A tyrosine on one of the target's helices is the landmark of this binding site, where the starting binder surrounds it with hydrogen bonds and nonpolar contacts. The target is a phage protein from an unclassified Hydrogenobaculum, possibly a single domain of it, and the binder is an 85-residue minibinder with three helices. All structures and binding outcomes here are computational predictions, and none has been measured.

Target sequence: MEKLELPKDIKDKILATCVNKVLCLEAMKYVYLVKKDDGTLDVAEEFDNIDYHALWFVVLSVVNKARRLLRGESIEDI

Starting binder: PSAVEKIIAVLLGVMENYEEAVKNGATKKELRKAARKKVKEIILSFISLLITTKSEKEKEQLAKLYGIFTVLAGIAAEESKKANQ

Each design is compared with its parent, the best binder up to that point. Substitutions are always in the binder.

## Design 1: positions 70 and 73

What happens with T to I at position 70 and A to V at position 73, both in helix 3? The design is far superior by the score and becomes the parent. T70 only grazes target A27, whereas isoleucine rests against target A27, V31 and F47. Position 73 keeps its contact with target F47. Better filling of this nonpolar patch is a likely reason, though this pair alone cannot assign the credit.

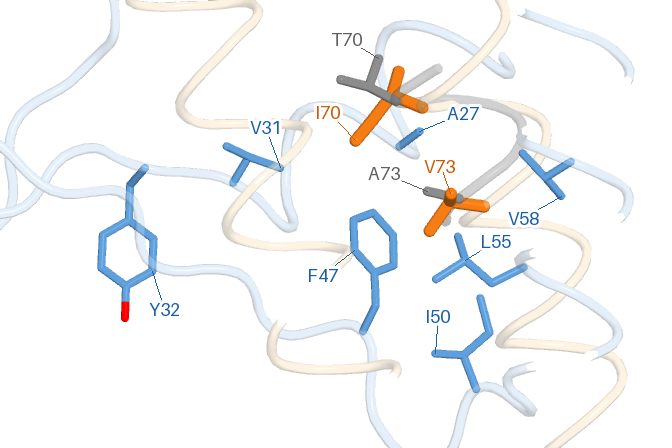
T70I and A73V near target A27, V31 and F47, with old side chains gray, new ones orange and target residues blue. These views use one predicted model apiece and draw its polar contacts as dashes; the text goes by what most predictions agree on, which may be fewer bonds.

## Design 2: positions 65 and 70

How do L to Y at position 65 and I to V at position 70 fare? They are far inferior to the parent by the score. Tyrosine gains a hydrogen bond to the backbone of target K65 but loses leucine's contact with target V62. The shorter valine keeps target A27 and gives up V31 and F47. Either loss of nonpolar packing could be responsible.

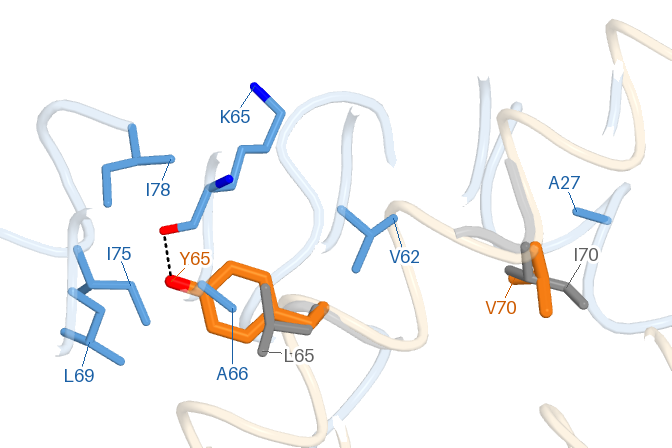
L65Y and I70V with target A27, V62, K65 and L69.

## Design 3: positions 42 and 69

What about I to Y at position 42, in helix 2, with F to I at position 69? The score rates this far inferior. Position 42 hardly meets the target with either residue. F69 spans target L55, V58 and V62, while isoleucine misses L55. Binder V14 also loses its hold on target Y52, so the disturbance extends to helix 1.

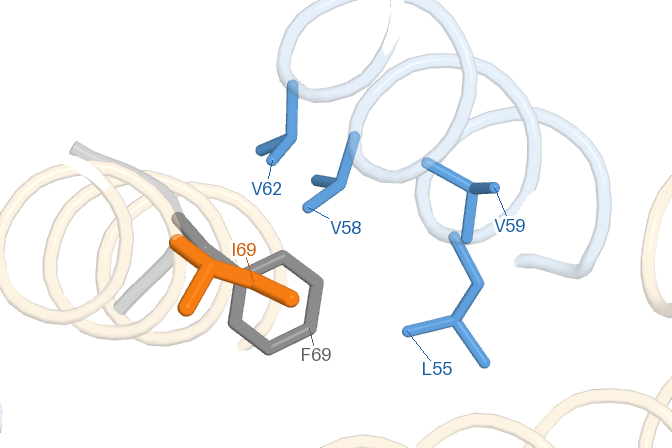
F69I beside target L55, V58 and V62.

## Design 4: positions 64 and 71

What follows from K to N at position 64 and V to Y at position 71? The result is far inferior by the score. The shorter asparagine loses lysine's hydrogen bond to the backbone of target T17 and its contact with target I78. At 71, tyrosine trades target C24 for N20 while keeping L23. Too little reach at one position or too much bulk at the other could explain the drop.

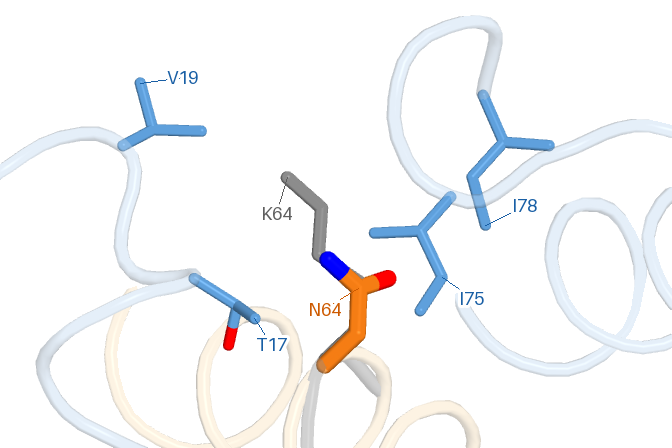
K64N among target T17, I75 and I78.

## Design 5: position 61

Does Q to F at position 61 matter? The score is about unchanged, and the parent stays. Glutamine already lies against target L69, and the ring adds target I75. The extra nonpolar contact brings no predicted benefit.

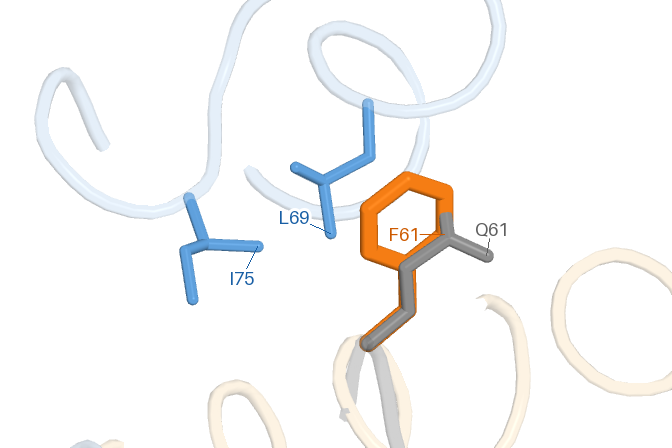
Q61F next to target L69 and I75.

## Design 6: positions 50 and 51

How does helix 2 take L to D at position 50 and I to L at position 51? By the score, the design is far inferior. Both original residues press on target I10. Aspartate only brushes it, and the new leucine makes no lasting target contact. A carboxylate is a poor partner for isoleucine, which makes position 50 a suspect, but the substitutions are not tested separately.

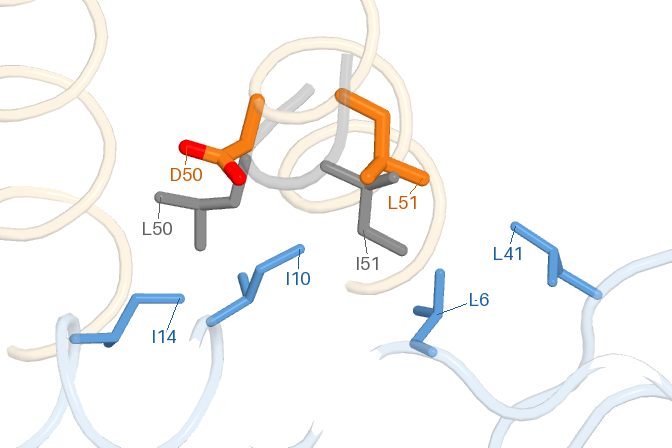
L50D and I51L near target L6, I10 and I14.

## Design 7: position 39

What does V to I at position 39, in helix 2, do? It scores level with the parent and is not kept. Isoleucine retains valine's contacts with target E45 and L55 and adds target I50. There seems to be room for another carbon, but no reward for it.

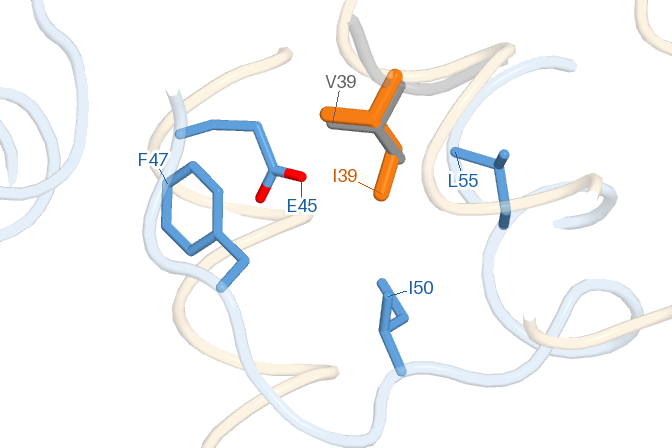
V39I with target E45, I50 and L55.

## Design 8: position 73

What if V to A at position 73 restores the starting residue? The score barely moves, and the parent keeps its valine. Both residues touch target F47. This design differs from the start only by I70, so isoleucine appears to carry the gain of design 1. Here it exchanges target V31 and F47 for M28, suggesting that it can settle into the patch in more than one way.

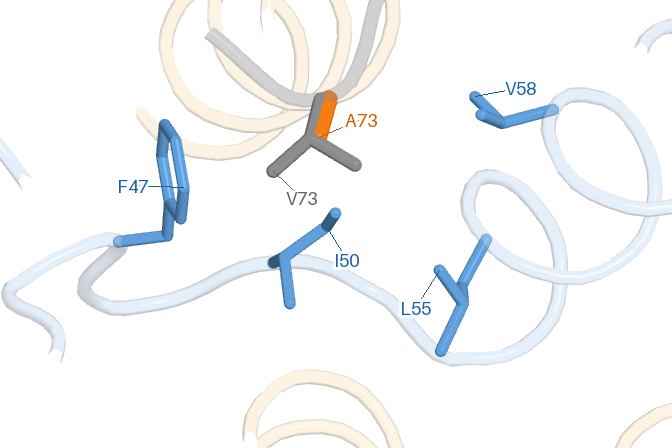
V73A near target F47, I50 and L55.

## Design 9: positions 11 and 70

How do L to Y at position 11, in helix 1, and I to Y at position 70 compare with the parent? They come out far inferior by the score. Y11 meets the same target valines as leucine, V59, V62 and V63. Y70 gains target M28 and loses F47. These modest changes do not explain so large a drop, although bulky rings with polar tips may fit poorly in these nonpolar spaces.

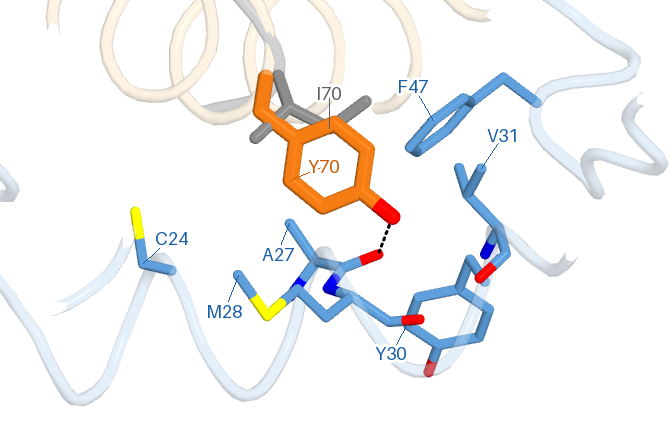
I70Y among target A27, M28, V31 and F47.

## Design 10: positions 17 and 59

What comes of N to H at position 17, in helix 1, and K to L at position 59, in helix 3? The pair is inferior by the score. Histidine keeps asparagine's hydrogen bond to target Y52 and adds packing against it. Leucine lies on target K13, as lysine does. The contacts offer no clear cause.

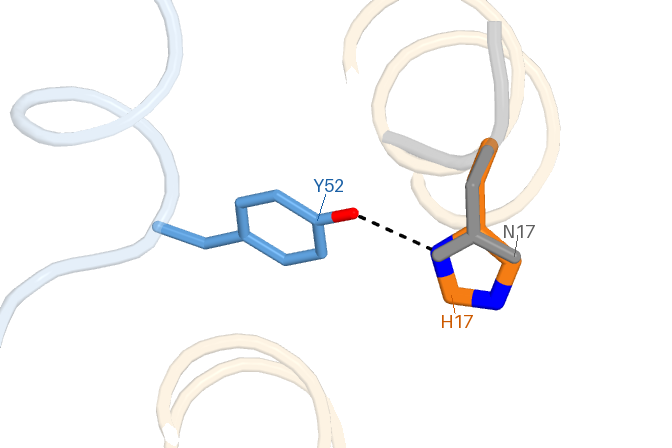
N17H beside target Y52.

## Design 11: position 63

What is the effect of A to L at position 63? The score ranks it inferior to the parent. Alanine sits against target K13 and I14, but leucine meets target C24 instead. Binder V39, K40 and I43 all lose contact with target E45. The larger side chain probably cannot fit where the methyl group does and shifts the binder.

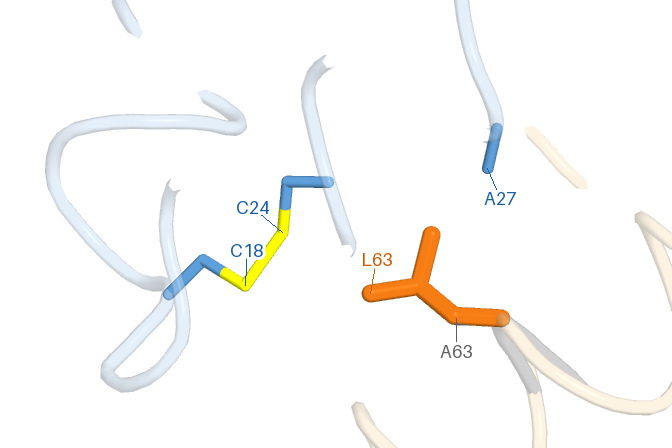
A63L near target C18, C24 and A27, with the old binder laid onto the new pose.

## Design 12: position 76

How does A to P at position 76, late in helix 3, turn out? It is roughly equal by the score and is set aside. Alanine's contact with target I50 disappears, and proline finds no stable replacement. That contact seems dispensable, though proline remains a risk to any helix because it lacks a backbone NH.

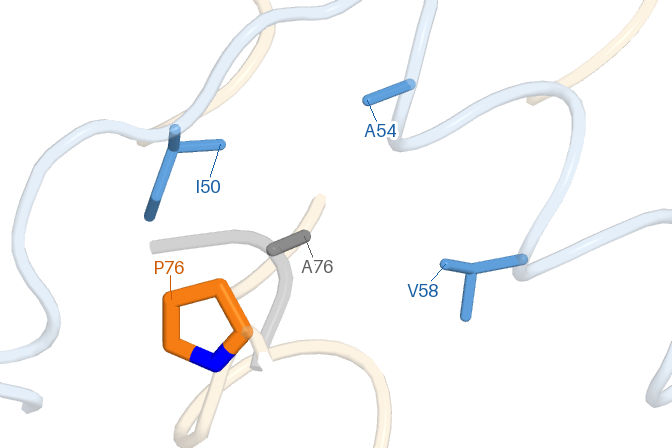
A76P near target I50, A54 and V58.

## Design 13: position 15

And M to N at position 15, in helix 1? The score shows no real difference, so methionine stays. It covers target W56, V59 and L60, while asparagine touches only W56 and hydrogen-bonds to it. Binder N17 and E19 lose their hydrogen bonds to target Y52 and W56, and binder K40 gains a salt bridge with target D42. Gains and losses may cancel.

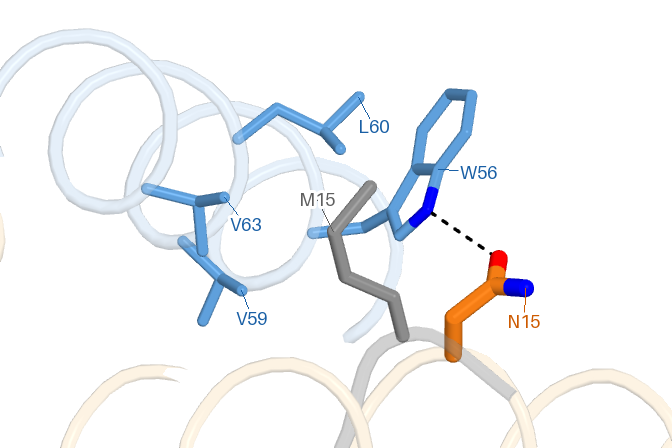
M15N with target W56, V59 and L60.

## Design 14: position 51

What does I to K at position 51, at the end of helix 2, bring? This design is superior by the score and becomes the parent. Lysine keeps the contact with target I10 and also reaches target P7. Its long carbon chain can plausibly pack there while the charged tip stays in water. Binder R36 also moves its salt bridge from target E45 to D42 and settles against target V43 and F47, so the gain may be partly indirect.

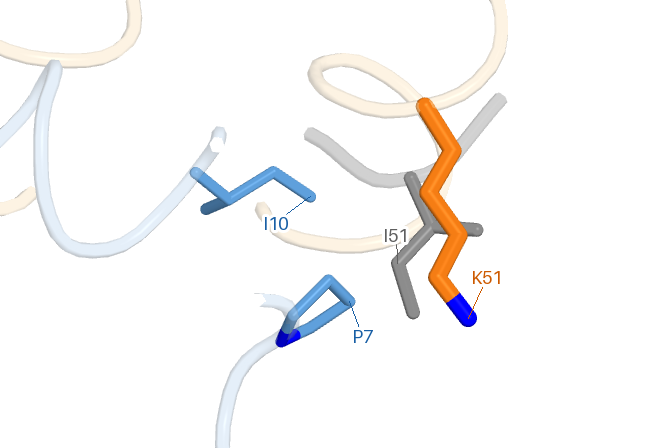
I51K beside target P7 and I10.

## Design 15: position 8

Does I to W at position 8, in helix 1, change the picture? The score is essentially the same, and isoleucine is retained. Tryptophan keeps the contacts with target A66, R67 and L70 and adds V63. This spot appears to accept a large ring without needing one.

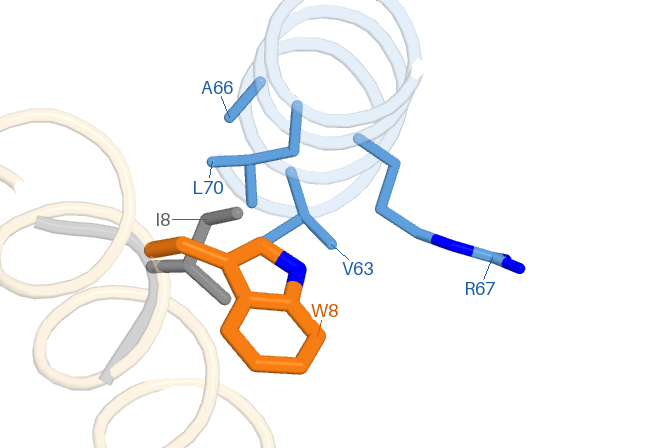
I8W against target V63, A66, R67 and L70.

## Design 16: position 39

How about V to N at position 39? Asparagine is inferior by the score. In this parent, valine nestles against target F47 and L55, which asparagine only skims. Binder R36 also swings back from target D42 to E45. Since isoleucine is tolerated in design 7, the position seems to need nonpolar character more than an exact size.

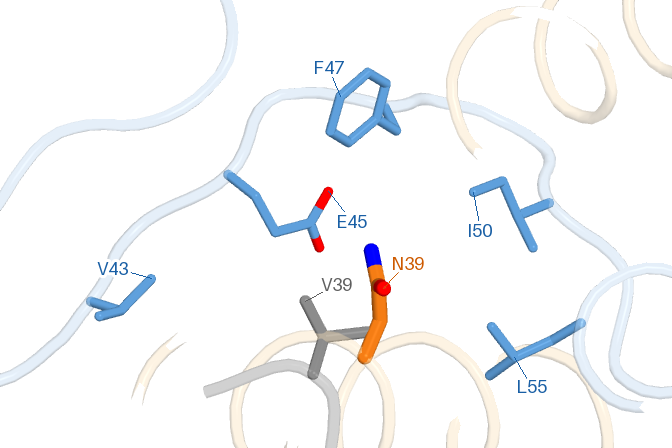
V39N near target E45, F47, I50 and L55.

## Design 17: position 68

What results from I to V at position 68, in helix 3? The design ties with the parent by the score and is not adopted. Valine still touches target K65 but falls short of target I78, a contact that seems to matter little here.

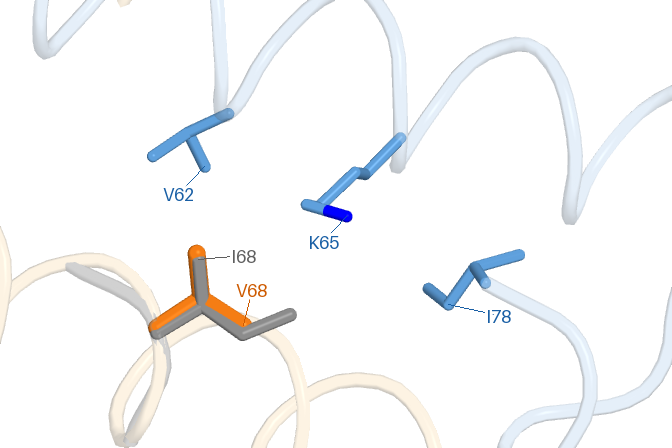
I68V with target V62, K65 and I78.

## Design 18: position 64

Where does K to R at position 64 land? It is on a par with the parent by the score, so lysine remains. Arginine preserves the hydrogen bonds with target T17 and the packing on T17, I75 and I78. It adds a contact with target V19 and a hydrogen bond to the backbone of target I75. Either long, basic side chain appears to serve.

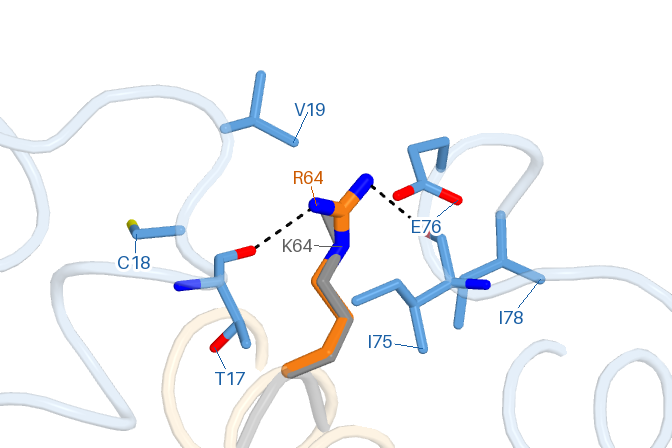
K64R among target T17, V19, I75 and I78.

## What this target wants

The best binder overall is design 14, which carries T to I at position 70, A to V at position 73 and I to K at position 51. It is far superior to the start by the score, and its interface is predicted with confidence.

Final binder: PSAVEKIIAVLLGVMENYEEAVKNGATKKELRKAARKKVKEIILSFISLLKTTKSEKEKEQLAKLYGIFIVLVGIAAEESKKANQ

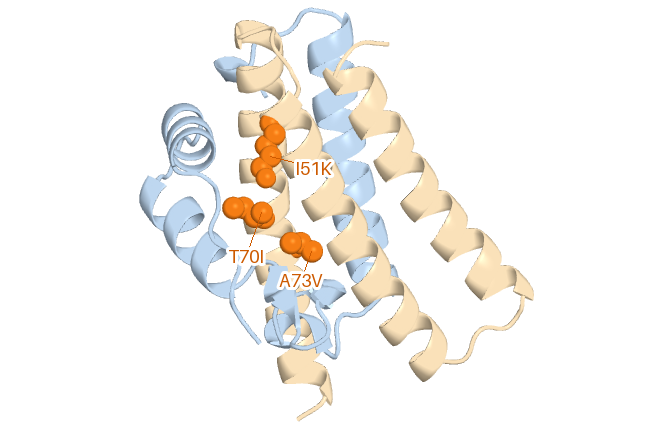
The whole final complex, with the target pale blue, the binder pale orange and the side chains that differ from the start as orange spheres.

The predictions favor a broad nonpolar interface with well-fitted side chains. The clearest preference is isoleucine at binder position 70, facing target A27, M28 and V31. Position 39 suits valine or isoleucine against target L55, position 63 suits a small alanine against target K13 and I14, and position 51 does better with lysine than isoleucine beside target P7 and I10.

Binder L11, L65 and F69 cover the target helix that bears V58, V59 and V62, while binder L50 covers target I10 and binder V71 covers target L23 and C24. These are worth keeping, with the caution that each is changed only in a paired substitution. Among the polar contacts in the model, binder V14, N17 and Y18 hold target Y52, binder R36 pairs with target D42 and D48, and lysine or arginine at binder position 64 reaches the backbone of target T17.

The predictions argue against leucine at binder position 63 and asparagine at 39 and, less certainly, against aspartate at 50, asparagine at 64 and tyrosine at 11, 42, 65, 70 or 71. Binder positions 8, 15, 61, 68, 73 and 76 tolerate the substitutions tried, and an added contact does not by itself raise the predicted affinity.